Engineer: How does a nanobody grip a surface where acidic and basic side chains crowd around small greasy patches and exposed backbone? That is the problem on this CspA family cold shock protein from Sphingomonas.

Target: MERHGMFETGKVKWYNECKGVGFITPDAGGEDVPFRLPAMHAAGIKTVAEGQRLAFEARIGNRGLEAVAIKLA

Starting nanobody: QVQLQESGGGLVQAGGSLRLSCAASGNISSSNDMGWYRQAPGKEREFVAGIRRSETNYADSVKGRFTISRDNAKNTVYLQMNSLKPEDTAVYYCAALSPSIVRLYWGQGTQVTVSS

Analyst: Every structure and binding outcome here is a model's prediction, not a measurement. Numbering runs sequentially along each chain, without an antibody scheme.

The binder's CDR3 lies along target Gly29 and Glu31, pairing backbone with backbone, while its Val102 rests against target Glu8, Pro26 and Phe56. Binder framework residues Tyr37 and Phe47 meet the target's Ile60–Gly64 turn, and CDR2 faces target Arg59.

Engineer: Should p.Ser29Thr/p.Arg52Lys be considered a downgrade from the starting design, our incumbent?

Analyst: No, it is predicted to be a lateral move, so the incumbent stays. In CDR1, Thr29 only grazes target Glu2, where serine makes a hydrogen bond. In CDR2, Lys52 gains a salt bridge to target Glu57 but, like arginine, puts positive charge beside Arg59. Gain and loss may cancel.

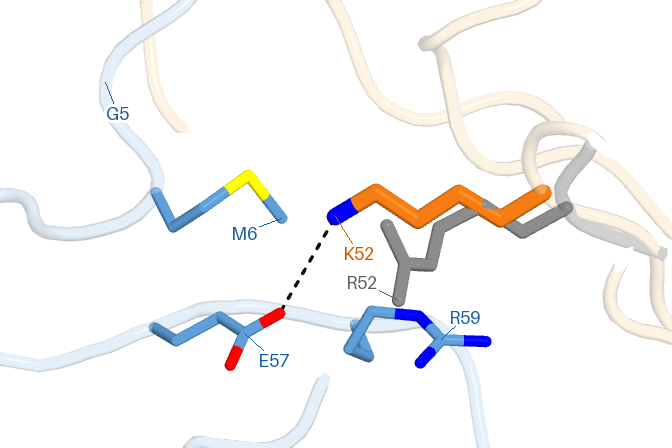
Binder p.Arg52Lys near target Glu57 and Arg59, with the old side chain gray, the new one orange and target residues blue. In every panel, a dashed line is a polar contact in that particular model; only those that persist from model to model count as bonds in the text.

Engineer: Can p.Ser31Arg/p.Val102Ala out-bind the incumbent?

Analyst: No, it is predicted to fall short, with no reliable placement on the target. Alanine probably covers too little of target Pro26 and Phe56. However, bulky Arg31 also replaces a CDR1 serine that skims target His4, so either edit could be responsible.

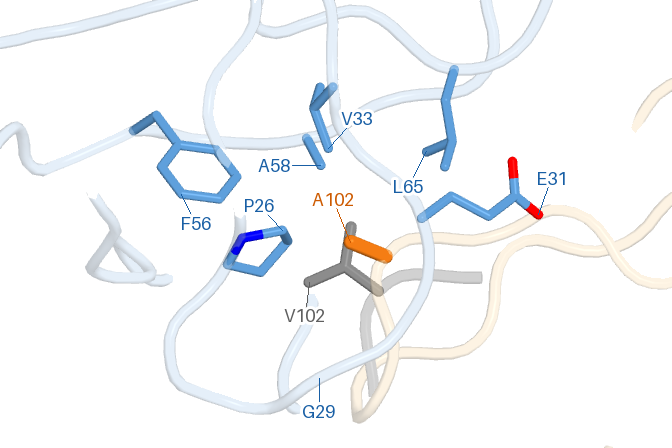
Binder p.Val102Ala, overlaid on the earlier pose, near target Pro26, Val33 and Phe56.

Engineer: Does binding survive p.Val102Pro intact?

Analyst: Yes, it is predicted to improve, making this mutant the incumbent. Proline keeps valine's contacts with target Glu8, Pro26 and Phe56 and adds Val33. Lacking an amide hydrogen, it gives up the backbone bond to target Gly29, though the one to Glu31 remains. Binder Leu97 also leaves target Leu65. The ring's fit and rigidity plausibly outweigh these losses.

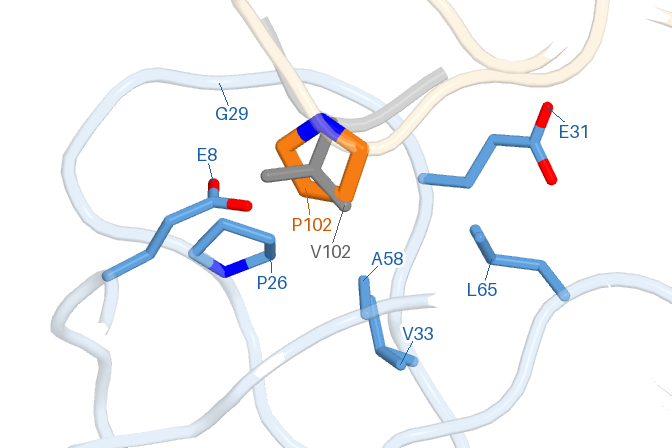
Binder p.Val102Pro among target Glu8, Pro26, Glu31 and Val33.

Engineer: How does p.Glu55Tyr/p.Ile101Ser alter the interaction?

Analyst: It is greatly diminished in the prediction, and no dependable complex emerges. Binder Glu55, in CDR2, has no lasting contact in the incumbent, whereas Ile101 lies against target Ala28, Gly29 and Gly30. Small, polar serine may cover that loop poorly, though the tyrosine could contribute too.

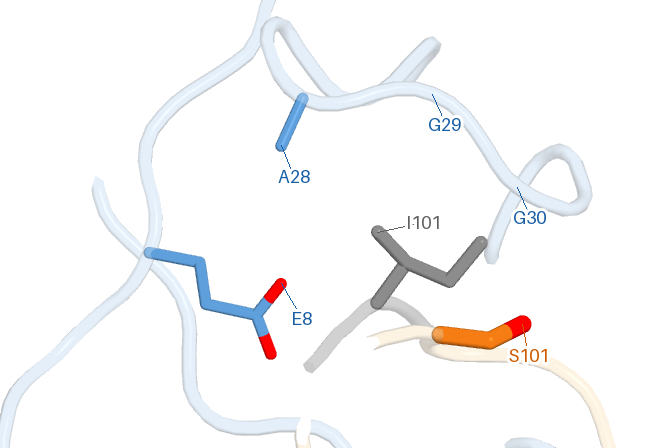
Binder p.Ile101Ser, overlaid on the earlier pose, beside target Ala28, Gly29 and Gly30.

Engineer: Would you expect p.Arg52Leu/p.Ile101Val to loosen the hold?

Analyst: No, the modelled hold tightens, and both edits carry forward. Leu52 only brushes target Arg59 and Ile60, but removes a positive charge beside Arg59. Val101 releases target Ala28 while still covering Gly29 and Gly30. The framework also engages further: Tyr37 reaches target Arg63, and Phe47 meets Ile60 and bonds to Asn62 through the backbone. Reduced repulsion may help, but neither edit is isolated.

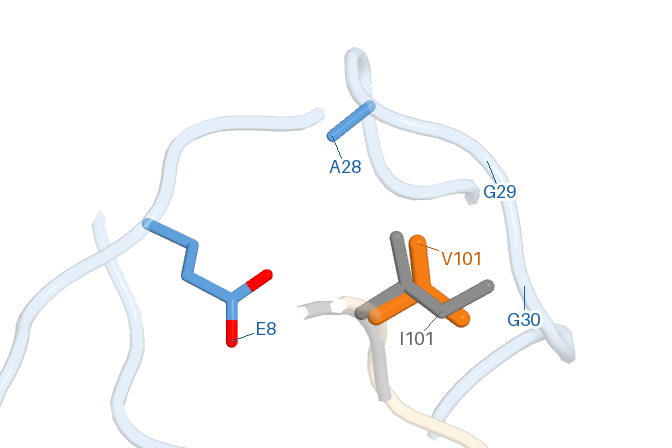
Binder p.Ile101Val beside target Ala28, Gly29 and Gly30.

Engineer: Is p.Ser31Asn/p.Pro99Asn a downgrade?

Analyst: No, predicted binding is about level, and neither edit is kept. Both original residues lack persistent contacts. Asn31 now touches target Glu2 and makes a backbone hydrogen bond with His4, while Asn99 in CDR3 skims the same N-terminal stretch. Binder Leu97 and Pro102 gain target Arg59 and Ala58, respectively. Extra contacts alone need not mean a better design.

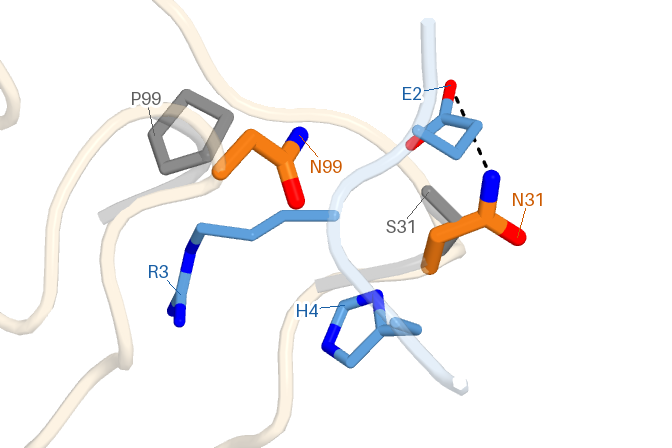
Binder p.Ser31Asn/p.Pro99Asn near target Glu2, Arg3 and His4.

Engineer: Can p.Leu104Asp bind more tightly than the incumbent?

Analyst: No, it falls far short in the prediction, without a trustworthy pose. Binder Leu104 nestles against target Ile60, Gly64 and Leu65 and shares a backbone hydrogen bond with Glu31. Aspartate would put a charge against that greasy patch, near an acidic residue, which likely explains this single edit's cost.

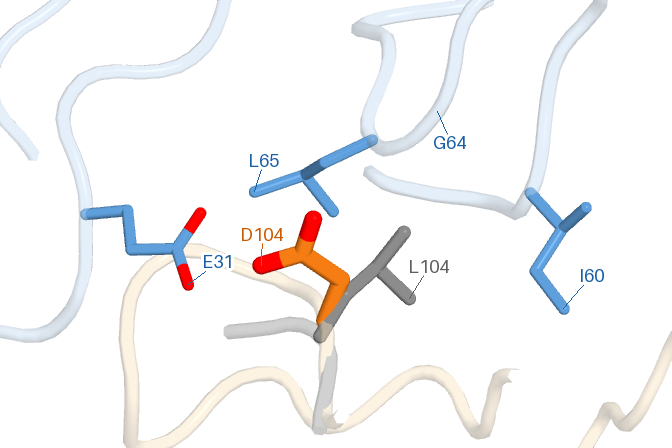
Binder p.Leu104Asp, overlaid on the earlier pose, near target Glu31, Ile60 and Leu65.

Engineer: Does binding come through p.Ser54Gly/p.Pro99Asn intact?

Analyst: Yes, and predicted binding improves, so this becomes the incumbent. Neither position touches the target consistently, before or after. Binder Pro102 gains target Ala58, while binder Asp33 loses its hydrogen bond and contact with Ile60. These contacts do not explain the gain. Glycine in CDR2 and the loss of proline in CDR3 might let the loops settle differently.

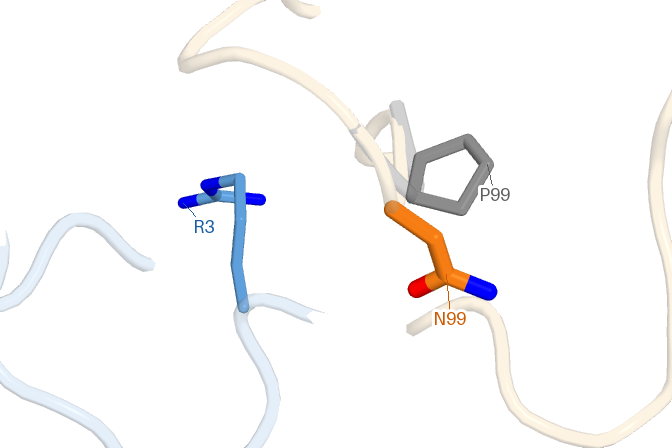
Binder p.Pro99Asn near target Arg3.

Engineer: What does the reversion p.Pro102Val do to the interaction?

Analyst: The computed interaction is diminished, so proline stays. Valine recovers the backbone bond to target Gly29 and trades Ala58 for Leu65. Elsewhere, binder Glu44 and Arg45 lose their polar links to target Arg63, and binder Arg103 leaves Glu31. Proline again comes out ahead, perhaps by holding the loop in a shape that suits the wider interface.

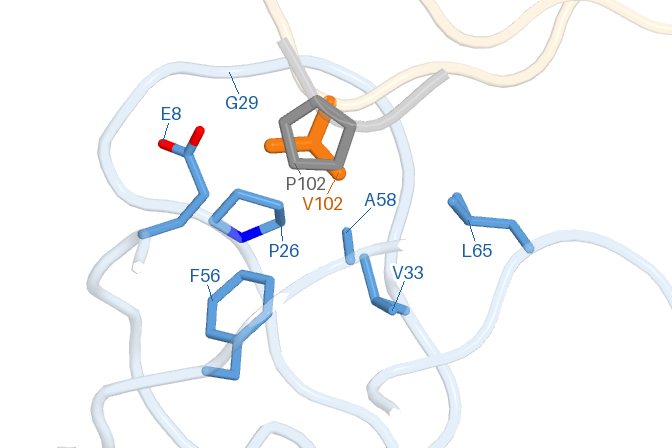
Binder p.Pro102Val among target Pro26, Gly29, Phe56 and Leu65.

Engineer: Should p.Arg53Glu/p.Leu97Phe loosen the grip?

Analyst: Yes, the predicted grip loosens sharply, leaving no credible pose. Binder Arg53 in CDR2 touches target His4 and Arg59 and forms a salt bridge with Glu57. Glutamate might suit Arg59, but would turn that bridge into repulsion. Phenylalanine in CDR3 may also crowd target Arg59, where Leu97 rests.

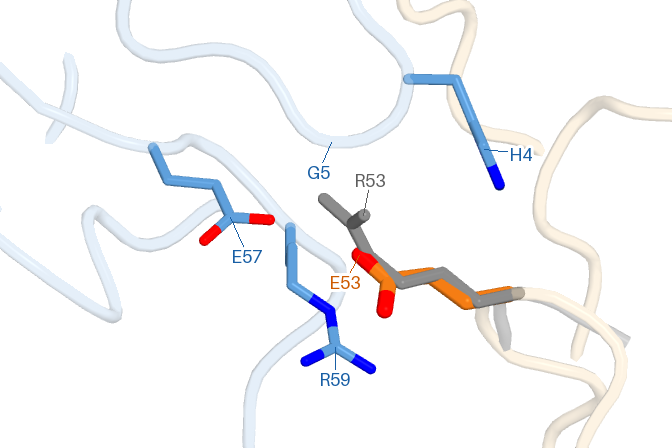
Binder p.Arg53Glu, overlaid on the earlier pose, near target His4, Glu57 and Arg59.

Engineer: Would p.Ala95Lys/p.Asn99Arg count as a downgrade?

Analyst: Yes, a large predicted downgrade, with no convincing placement. Binder Ala95, at the base of CDR3, just reaches target Ile60, and Asn99 has no stable partner. Long, positive side chains could crowd Ile60 or repel target Arg3 and Arg59, but their effects cannot be separated.

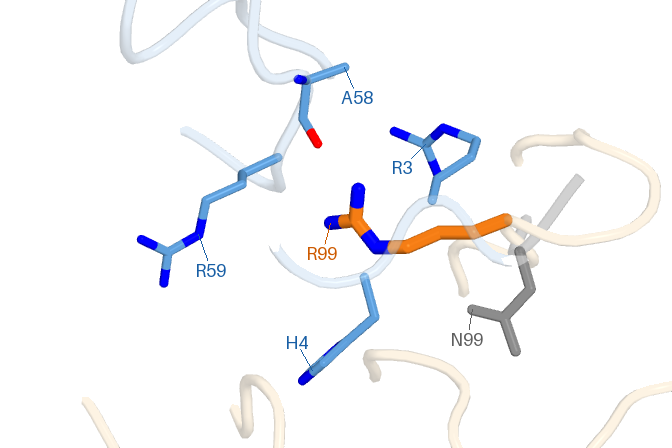
Binder p.Asn99Arg, overlaid on the earlier pose, near target Arg3, His4 and Arg59.

Engineer: Can p.Ser100Tyr/p.Arg103Lys outdo the incumbent?

Analyst: Yes, it is predicted to, and it takes over as incumbent. Where binder Ser100 has no sustained contact, tyrosine lies against target Met1 and Glu2 and hydrogen-bonds to Glu2. Lys103 touches target Glu31, as arginine does. Binder Leu97 gains target Ile60, while Pro102 loses Ala58. The tyrosine's reach is a plausible cause, though it is not tested alone.

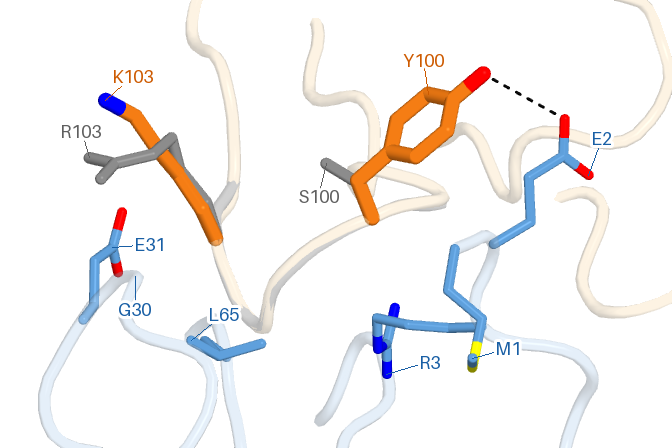
Binder p.Ser100Tyr/p.Arg103Lys near target Met1, Glu2 and Glu31.

Engineer: Does binding withstand p.Ala95Gln/p.Asn99His?

Analyst: No, predicted binding weakens greatly, and the pose is uncertain. In this incumbent, binder Asn99 pairs its backbone with target Arg3, and histidine might disturb that. Glutamine, like lysine earlier, may be too large for Ala95's place beside target Ile60. Both mutants also change position 99, so that remains a suspicion.

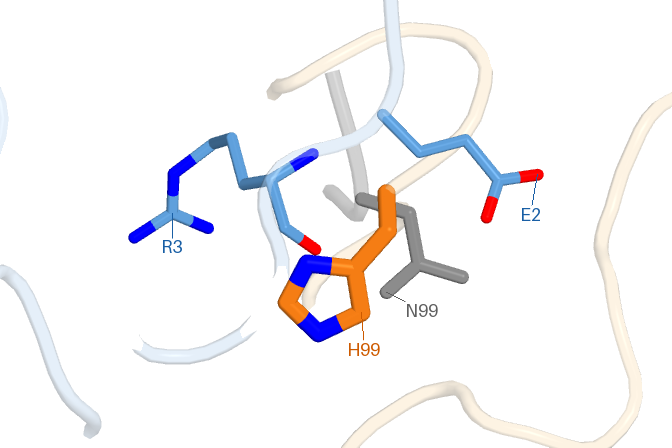
Binder p.Asn99His, overlaid on the earlier pose, near target Glu2 and Arg3.

Engineer: How does p.Ser98Asn/p.Pro102Ile affect the interaction?

Analyst: The modelled interaction is much diminished. Binder Asn98 loses serine's backbone hydrogen bond with target Arg3, and Ile102 exchanges target Val33 for Leu65. Binder Asn99 also loses target Arg3, and Tyr100 no longer rests against Met1 and Glu2. Either edit may shift CDR3 away from the target's N-terminus.

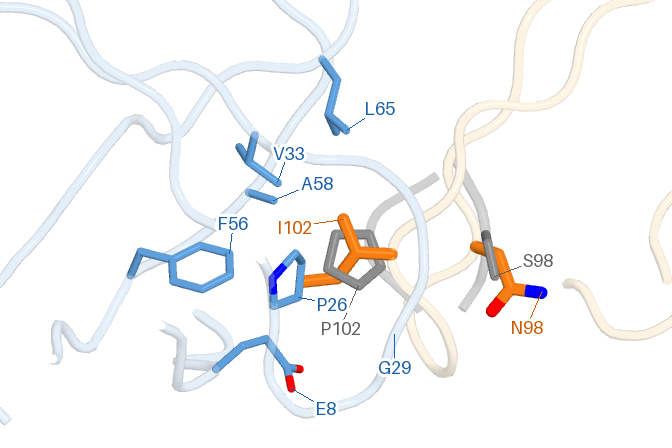
Binder p.Pro102Ile/p.Ser98Asn with target Pro26, Val33, Phe56 and Leu65.

Engineer: Do you expect p.Leu52Met/p.Pro102Phe to slacken the hold?

Analyst: Yes, considerably, according to the prediction. Binder Leu52 now lies on target Ile60, whereas methionine meets Arg59 instead. Phe102 keeps proline's partners and adds target Ala58 and a backbone bond to Gly29. Yet binder Tyr37 and Phe47 both lose target Ile60, and Tyr37 loses Arg63. A fuller local fit may come at the framework's expense.

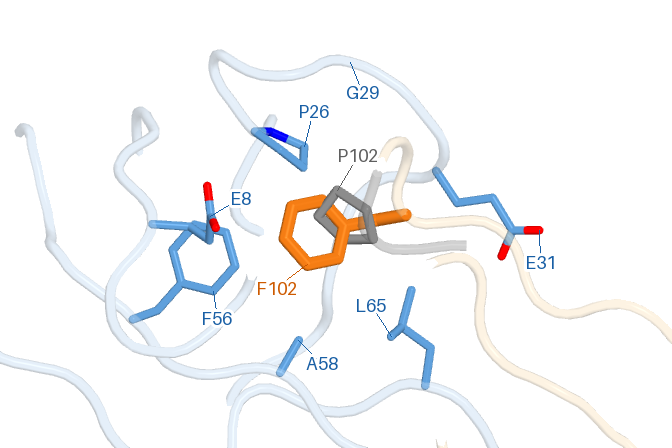
Binder p.Pro102Phe among target Pro26, Gly29, Phe56 and Ala58.

Engineer: Should we regard p.Leu52Glu/p.Ser98Tyr as a downgrade?

Analyst: Yes, it is a predicted downgrade. Glu52 gives up leucine's contact with target Ile60 for a salt bridge with Arg59. Tyr98 retains the backbone bond with target Arg3, and binder Lys103 gains a salt bridge to Glu31. Exposed ion pairs may not repay lost nonpolar contact, although the tyrosine could also carry a cost.

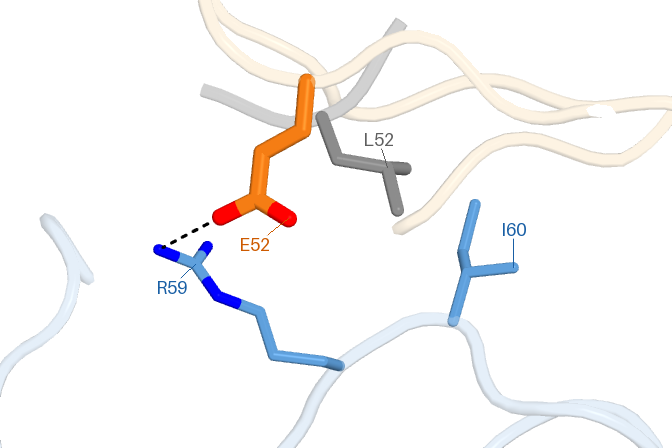
Binder p.Leu52Glu beside target Arg59 and Ile60.

Engineer: Can p.Lys103Pro out-bind the incumbent?

Analyst: No, it is predicted to fall far short, and no pose is well supported. Binder Lys103 rests against target Glu31, between two residues that hydrogen-bond with that glutamate. A second consecutive proline removes the positive side chain and probably distorts this stretch of backbone.

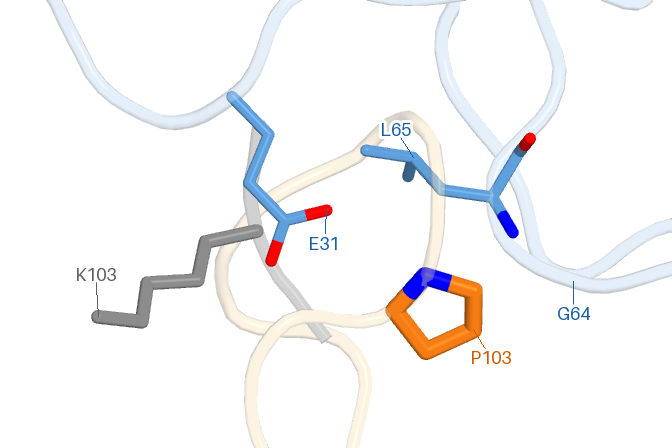
Binder p.Lys103Pro, overlaid on the earlier pose, near target Glu31, Gly64 and Leu65.

Engineer: Which design is best overall?

Analyst: The one carrying p.Arg52Leu/p.Ser54Gly/p.Pro99Asn/p.Ser100Tyr/p.Ile101Val/p.Val102Pro/p.Arg103Lys. It is predicted to bind far better than the start, with a confidently modelled interface.

Final nanobody: QVQLQESGGGLVQAGGSLRLSCAASGNISSSNDMGWYRQAPGKEREFVAGILRGETNYADSVKGRFTISRDNAKNTVYLQMNSLKPEDTAVYYCAALSNYVPKLYWGQGTQVTVSS

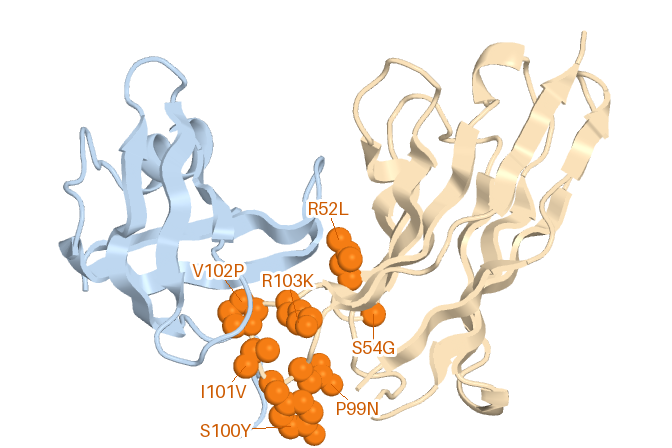
The final complex, with the target pale blue, the binder pale orange and side chains that differ from the start as orange spheres.

Engineer: What does this target want from a binder?

Analyst: The predictions favor a CDR3 combining nonpolar contact with backbone hydrogen bonds. Single edits give the firmest evidence: proline at binder position 102 against target Pro26, Val33 and Phe56; leucine rather than aspartate at 104 against Ile60 and Leu65; and lysine rather than proline at 103 beside Glu31.

Paired edits suggest binder Val101 over the target's glycine loop, Tyr100 at its N-terminus, Leu52 against Ile60 and Arg53 opposite Glu57. Binder Ser98 and Asn99 hold target Arg3 through backbone bonds, while Tyr37 and Phe47, never edited, cradle the Ile60–Gly64 turn.

The predictions argue against charge on the greasy patch, a proline at binder position 103 and, less certainly, bulk at 95 or 102. They also give no reason to chase an extra salt bridge at the expense of nonpolar contact.